# Side-chain requirements for a minibinder against a DUF402 protein

An exposed β-strand poses a particular chemical problem. Its backbone offers hydrogen bonds to any suitably aligned strand, so specific recognition must come from the surrounding side chains. At this site on a DUF402 domain-containing protein from Actinomycetes, those side chains mix hydrophobic surface with charges of both signs.

Target sequence: MEVIGDEVQLAFTKYDGSPHWHVPTRLLGDDEHGTWLHSPAGTRTWRPGLELIYDRPTVVCLPRHQRRERDGDQHWVATLYDTAPAGAMETYVDITTPAVWSAGRVTTVDVDLDVVQRGGEEPFIDDKDEFDLHRIAYGYPEELVTATRSAAAAVLAAVTWRTPPFDGVTARRWLALADPTWPPVPPPSS

Starting minibinder, 92 residues: VTTEELFRDLDDVSPNDVIVEFLEPQPQAEFDALSARIEREVGLPKDSFILILYVDSPQQYLVVKGSSPEQKRRAEDYLRGAGIPLRFLERQ

Structure prediction before any mutation:
């Protein structure tokens, strides 16, 4: 059983299993949308050759399969910010395979498509060209291609219409629950 | 982002690392090309090169991880001659 405040490493891979983004987090809890994680401002996220540092604190929503009403509802991982100034990141949703949990770690396969919204701007689906290239290069099964496109469309609609958890209020509530005394999760030693 | 804030965020910097700030934004493809050139011409492994970005700040930094003072000097010499607007950073 994981404890609130515990370190959770969120790790993405490419379809061939090669490393992609790694995001250090702390566990916040669960609701009807899934499991919620937190990264404070200054958190280092990384992939081979690149580190991306969060300018502001985030929460991550991970759909969990304890609710098994629809499989497509699990093909994403959302990184959410509090209210964004114009042009700043507000919502970043990776389209993925369903997440797999293990002790202190959650893994998912990045399937290229992202749903992105910056403050004061309309959301859009990003990286369609990358998805098209990788579908052929990695040999995505037809079932995965269908699920990925369906999930991207559904998430885009939910972000556009501000359907929870993409309503701004849900992320703010979870951010307010983060303990300000929690230290940032350090990167793994290498 | 200030230099002080960068070094606070990068708590694992060693004395053999080279840290530069790009004075003009570099597209990802141009960073990839630079990294490949340094790997070939300086002889550092590609996992020695880390581009540092911030989600909402425009500043871009490069860390070249070195294992010796000689590797540091070679990376510095290459970067000084690369024709890219950059400046070297040191911890205060």
């Amino acid at each position: 059983m994981e404890v609130i405040g515990d370190e959770v490493q969120l790790a993405f891979t490419k379809y061939d299993g090669s490393p992609h983004w790694h995001v250090p987090t702390r566990l916040l809890g669960d609701d009807e949308h899934g499991t919620w994680l937190h990264s404070p401002a200054g958190t280092r996220t990384w992939r081979p050759g690149l580190e991306l540092i969060y300018d502001r604190p985030t929460v991550v929503c991970l759909p969990r399969h304890q609710r098994r009403e629809r499989d497509g509802d699990q093909h994403w991982v959302a990184t959410l910010y509090d209210t964004a100034p114009a042009g700043a990141m507000e919502t970043y949703v990776d389209i993925t395979t369903p997440a797999v949990w293990s002790a202190g770690r959650v893994t998912t396969v990045d399937v290229d498509l992202d749903v992105v919204q910056r403050g004061g701007e309309e959301p859009f689906i990003d990286d369609k060209d990358e998805f098209d290239l990788h579908r052929i290069a990695y040999g995505y099964p037809e079932e995965l291609v269908t699920a990925t496109r369906s999930a991207a469309a559904a998430v885009l609609a939910a972000v556009t219409w501000r359907t929870p958890p993409f309503d701004g209020v849900t992320a703010r509530r979870w951010l307010a629950l983060a303990d300000p005394t929690w230290p940032p999760v350090p990167p793994p030693s290498s | 982002v200030t230099t002080e804030e960068l070094f606070r965020d990068l708590d694992d910097v060693s004395p053999n690392d080279v840290i530069v700030e790009f004075l003009e934004p570099q597209p990802q493809a141009e960073f990839d090309a630079l990294s490949a050139r340094i790997e070939r011409e300086v002889g550092l492994p590609k996992d020695s090169f880390i581009l540092i970005l911030y989600v909402d700040s425009p500043q871009q930094y490069l860390v070249v991880k070195g294992s010796s003072p000689e590797q540091k000097r070679r990376a510095e010499d290459y970067l000084r001659g690369a024709g890219i607007p950059l400046r070297f950073l040191e911890r205060q």

Every structure and binding outcome described here comes from calculation, not experiment.

In the starting model, the binder's second strand pairs with target residues Gly49 to Ile53. The following binder loop meets target Asp55 and Arg56, while the loop after the first helix lies against target Arg44. Each design is compared with the baseline, the best sequence up to that point.

## Design 1: Asp12Ala, Phe31Leu and Phe49Arg

Binder Asp12 forms a salt bridge with target Arg44, while both phenylalanines only graze target Gly49. With all three replaced, predicted affinity falls sharply. No reliable pose emerges, and although losing the salt bridge may contribute, no single replacement can be blamed.

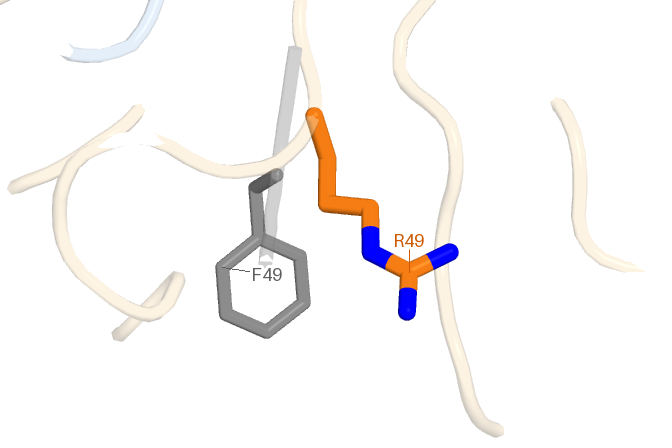
Phe49Arg is shown with the old side chain gray and the new one orange; target residues, blue elsewhere, are too distant to appear. In every panel, a dashed line is a polar contact in that particular model; the text goes by what most predictions agree on, which may be fewer bonds.

## Design 2: Leu51Met

Binder Leu51, in the pairing strand, rests on target Leu50 and makes backbone hydrogen bonds with Gly49 and Glu51. Methionine is predicted to impair binding severely. It keeps these contacts, but neighbouring packing shifts: binder Ile52 leaves target Glu51, binder Val55 trades target Met89 for Tyr81, and binder Asp56 no longer packs against target Asp55. The longer, flexible side chain may disturb how the strand sits.

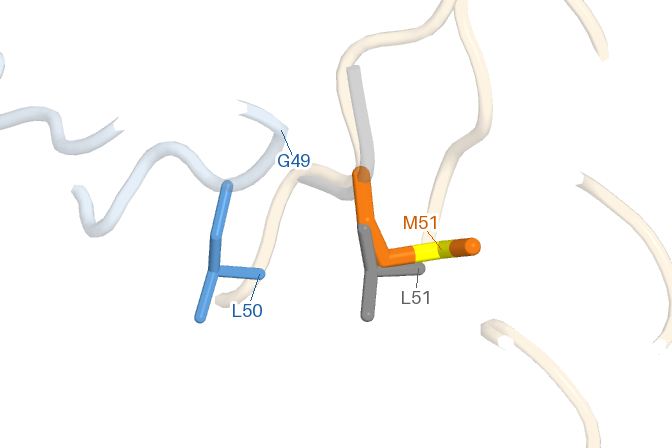
Leu51Met is shown beside target Gly49 and Leu50.

## Design 3: Asp12Trp, Tyr54His and Asp56Lys

Binder Asp12 pairs with target Arg44, binder Tyr54 lies against target Ile53 and Asp55, and binder Asp56 forms salt bridges with target Arg56 and Arg118. The calculation strongly disfavors this combination and yields no dependable pose. Removing two acids that face arginines, and adding a positive charge, is a plausible cause, though the effects cannot be separated.

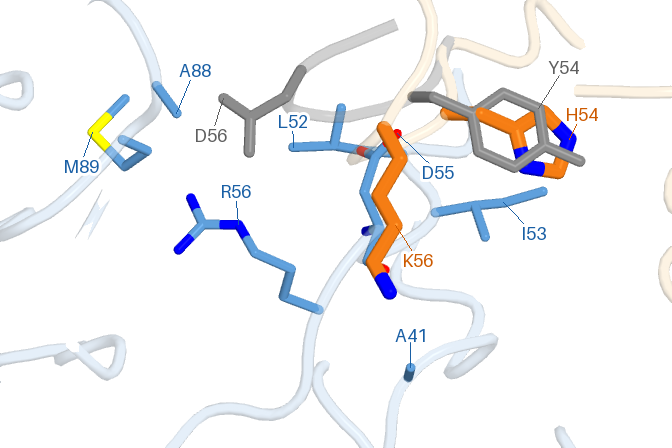
Asp56Lys and Tyr54His are laid onto the baseline pose near target Ile53, Asp55, Arg56 and Met89.

## Design 4: Asp56Tyr

Besides its salt bridges, binder loop residue Asp56 contacts target Asp55, Ala88 and Met89. The tyrosine variant is expected to be a weaker binder. Tyrosine leans on target Arg56 and Ala88 and retains hydrogen bonds to Asp55 and Met89, but this packing probably cannot repay the lost charge pairing.

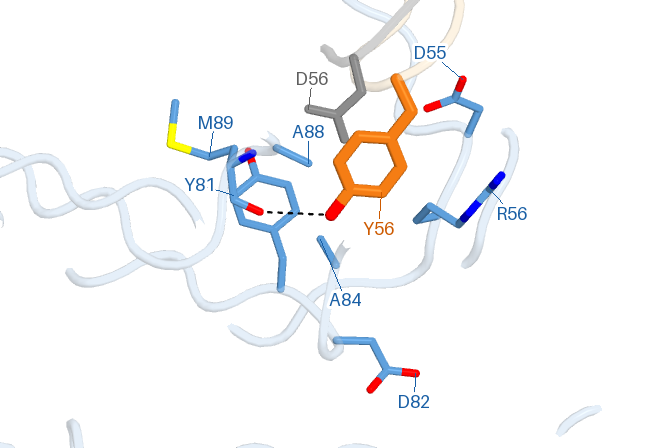
Asp56Tyr is shown among target residues including Asp55, Arg56, Ala88 and Met89.

## Design 5: Val63Arg

Val63, in the binder's third strand, has no persistent contact with the target. With arginine, predicted affinity rises greatly, and this design becomes the baseline. The new side chain lies near target Arg44, a like charge. Binder Asp56 also loses its salt bridge to target Arg118, and binder Ser57 its backbone hydrogen bond to target Asp55. These contacts do not explain the gain.

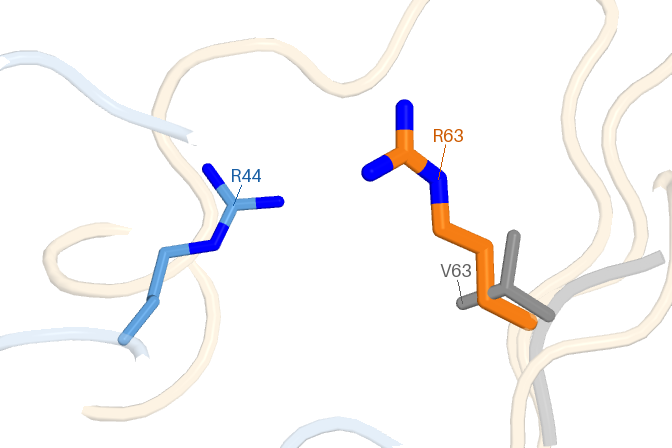
Val63Arg is shown with target Arg44.

## Design 6: Asp9Val, Phe49Ala and Tyr61Phe

Asp9, in the binder's first helix, touches target Ile53. Binder Phe49 skims target Gly49, and binder Tyr61 has no lasting target partner. Together the replacements are predicted to improve binding, and all three enter the baseline. Val9 packs against both Arg44 and Ile53 of the target. A nonpolar side chain plausibly suits that surface better than a carboxylate, but its contribution is not isolated.

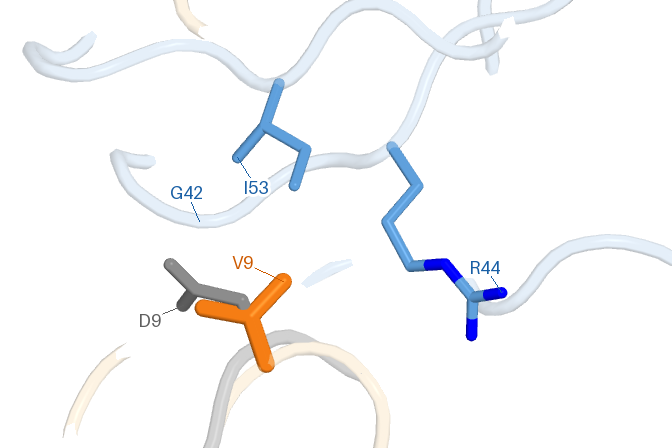
Asp9Val is shown with target Gly42, Arg44 and Ile53.

## Design 7: Arg63Trp

Binder Arg63 sits close to target Arg44. Tryptophan leaves predicted affinity essentially unchanged, so arginine stays. The ring brushes target Arg44 and Glu51, and binder Ile52 gains contact with the latter. Positive charge therefore seems unnecessary here; size may be what both residues offer over valine.

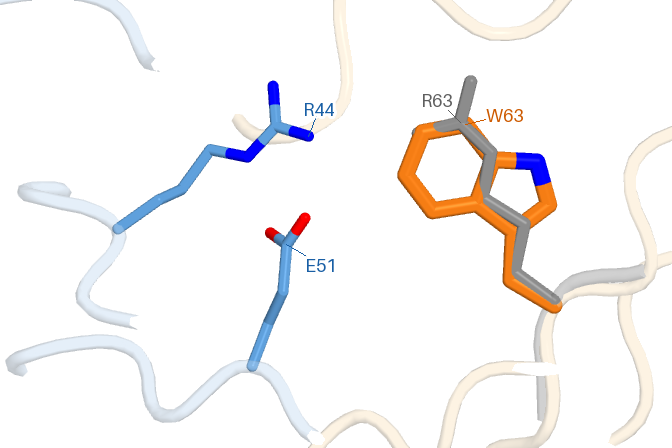
Arg63Trp is shown near target Arg44 and Glu51.

## Design 8: Gln28Val

Gln28, in the binder's second helix, just reaches target Arg47. The calculation shows no clear preference for either residue, and the baseline stands. Valine makes no stable target contact, suggesting that the original touch contributes little.

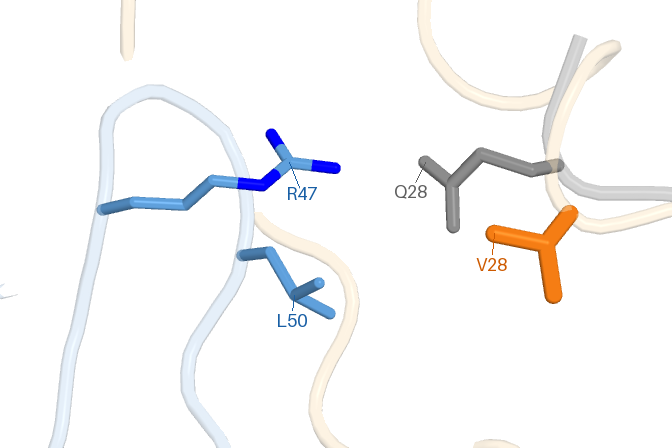
Gln28Val is shown with target Arg47 and Leu50.

## Design 9: Ala49Ser

Ala49, early in the binder's pairing strand, makes glancing contact with target Gly49. The serine variant is expected to bind about equally well and is not adopted. Its contact is just as marginal, and the hydroxyl apparently finds no target partner.

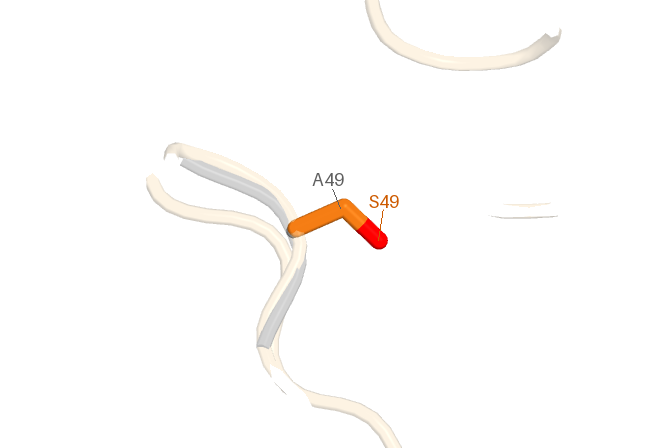
Ala49Ser is shown with no target residue near enough to draw.

## Design 10: Leu53Glu

Binder Leu53 lies against target Leu50 and pairs through its backbone with target Glu51 and Ile53. Predicted affinity falls steeply with glutamate. The same contacts persist, so the cost probably comes from placing a carboxylate against a hydrophobic side chain, where it would be poorly solvated.

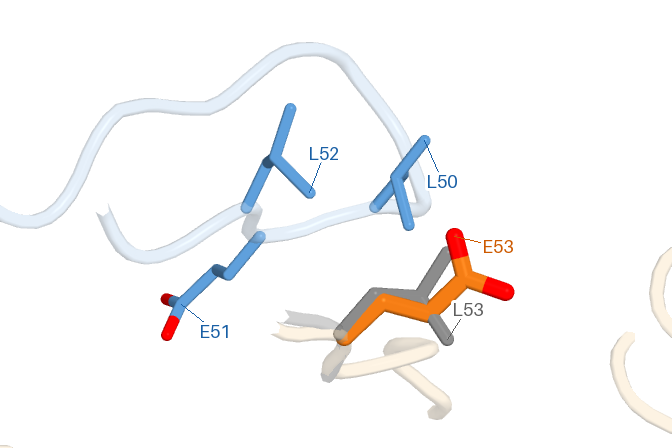
Leu53Glu is shown opposite target Leu50, Glu51 and Leu52.

## Design 11: Asp47Glu

Binder loop residue Asp47 hydrogen-bonds to the backbone of target Gly49. Lengthening it to glutamate has little effect on predicted binding, and aspartate is retained. Packing against target Pro48 replaces the hydrogen bond, perhaps an even exchange.

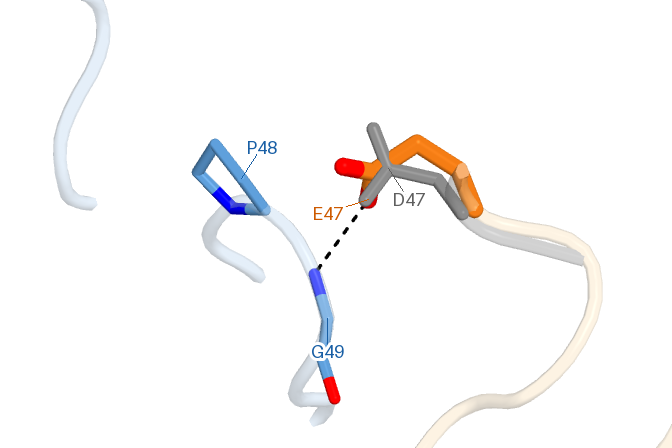
Asp47Glu is shown beside target Pro48 and Gly49.

## Design 12: Ile52Val

Ile52, in the binder's pairing strand, rests against target Ile53. With valine, predicted affinity holds steady, and the baseline is kept. The smaller residue preserves that contact, suggesting that the extra carbon is dispensable. Elsewhere, binder Asp11 gains a salt bridge to target Arg44, while binder Ile50 loses its packing against target Glu51.

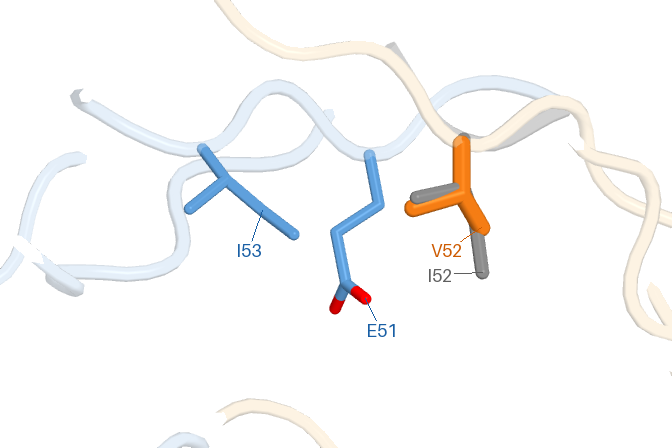
Ile52Val is shown with target Glu51 and Ile53.

## Design 13: Leu51Val

Binder Leu51 covers target Leu50 between its backbone bonds to Gly49 and Glu51. Valine is neither favored nor disfavored by the calculation, so leucine remains. All these contacts survive. Taken with the methionine result, this suggests a preference for branched aliphatic side chains.

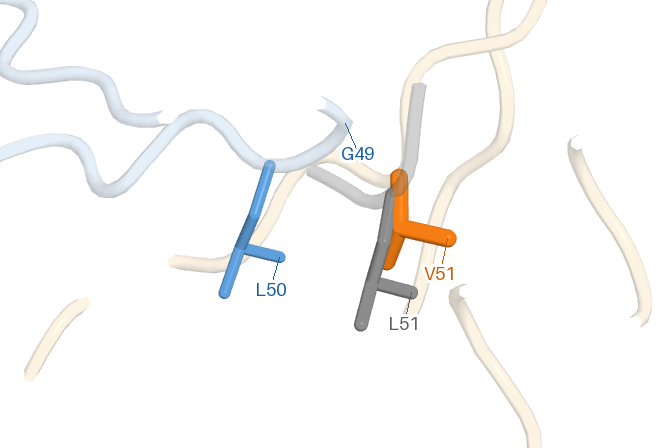
Leu51Val is shown beside target Gly49 and Leu50.

## Design 14: Asp47Arg

This replacement reverses the charge of binder Asp47, which bonds to the backbone of target Gly49. Predicted binding is much the same, and the baseline does not change. Like glutamate, arginine settles against target Pro48, so charge appears to matter little here.

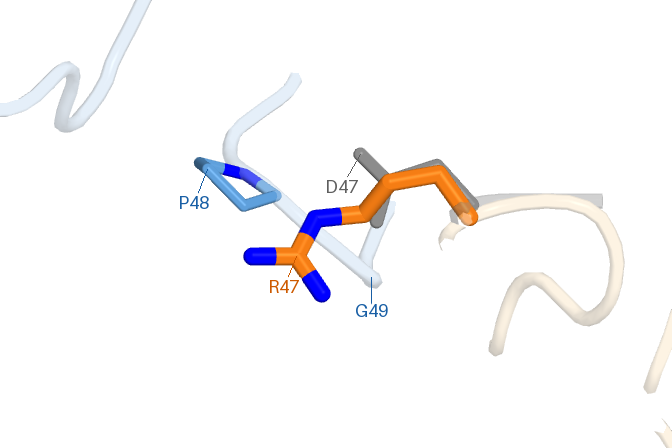
Asp47Arg is shown with target Pro48 and Gly49.

## Design 15: Gln28Leu

Leucine replaces binder Gln28, which lightly touches target Arg47. Predicted affinity stays level, and glutamine is kept. Leucine, like valine, has no consistent target contact, as would be expected of a peripheral position.

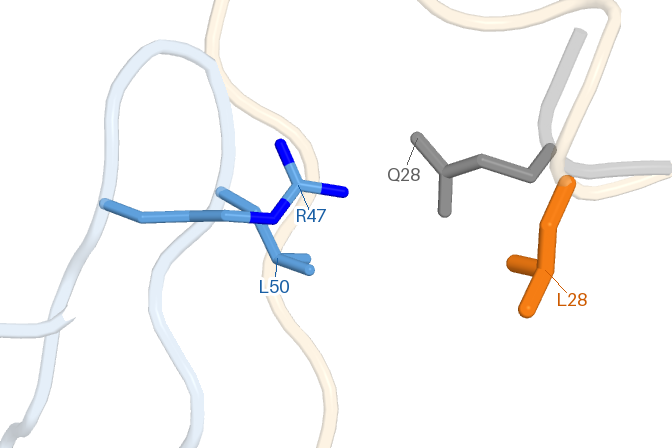
Gln28Leu is shown near target Arg47 and Leu50.

## Design 16: Leu10Ile

Binder Leu10, just beyond the first helix, lies along target Arg44. The isoleucine variant is expected to be a comparable binder and is not carried forward. Isoleucine also reaches target Ile53, and binder Val9 picks up target Gly42, illustrating that added contacts need not raise predicted affinity.

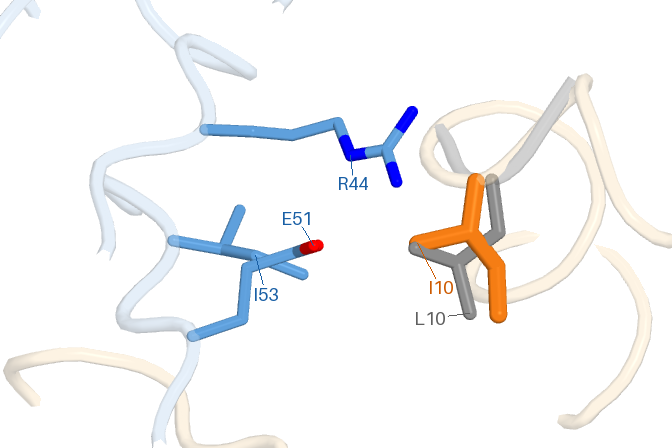
Leu10Ile is shown with target Arg44, Glu51 and Ile53.

## Design 17: Leu10Arg, Ile50Arg and Leu53Val

Binder Leu10 contacts target Arg44, binder Ile50 spans target Gly49 to Glu51, and binder Leu53 meets target Leu50. The combination is predicted to impair binding greatly and is set aside.

Arg10 forms a salt bridge with target Glu51 but lies against the like-charged Arg44. Arg50 loses contact with target Leu50, whereas Val53 keeps it and adds target Leu52. Binder Val9 also parts from target Ile53. Repulsion and poorer hydrophobic packing may both contribute, although no replacement is tested alone.

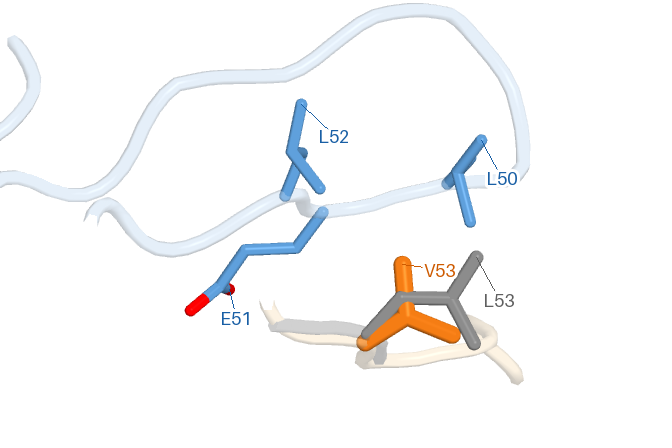
Leu53Val is shown opposite target Leu50, Glu51 and Leu52.

## What the target wants from a binder

Design 6 is the best overall. It carries Asp9Val, Phe49Ala, Tyr61Phe and Val63Arg, and its predicted affinity is far above that of the starting sequence, with a confidently modelled interface.

Final sequence: VTTEELFRVLDDVSPNDVIVEFLEPQPQAEFDALSARIEREVGLPKDSAILILYVDSPQQFLRVKGSSPEQKRRAEDYLRGAGIPLRFLERQ

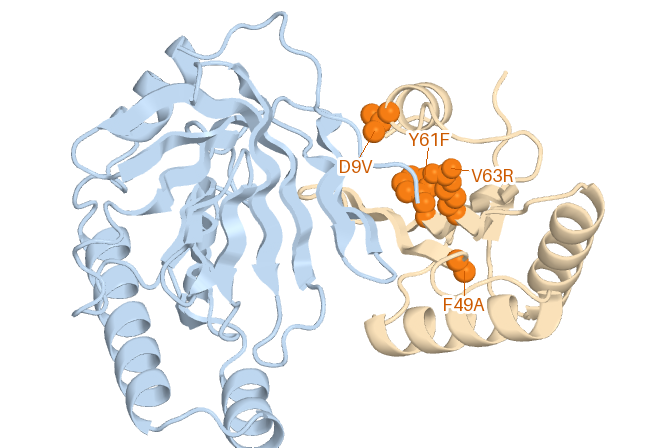
The final complex is shown with the target pale blue, the binder pale orange and the side chains that differ from the start as orange spheres.

The predictions favor a largely hydrophobic binder segment at positions 50 to 55, paired with the target backbone and packed around target Leu50, Leu52 and Ile53. Branched aliphatic residues suit it: leucine or valine at 51, isoleucine or valine at 52, and leucine at 53. In the following loop, aspartate is preferred to tyrosine at 56, opposite target Arg56.

Around target Arg44, the calculation favors a large residue, arginine or tryptophan, at binder position 63 and accepts leucine or isoleucine at 10. Binder Val9 and Asp12 belong to the favored arrangement, though neither is tested alone. Positions 28 and 47 tolerate the replacements tried, and 49 accepts alanine or serine.

The predictions argue against methionine at 51, glutamate at 53, loss of the acid at 56, and the tested combinations that put arginine into the pairing strand. Intact backbone pairing is not enough, since predicted affinity can fall sharply while those hydrogen bonds remain in place.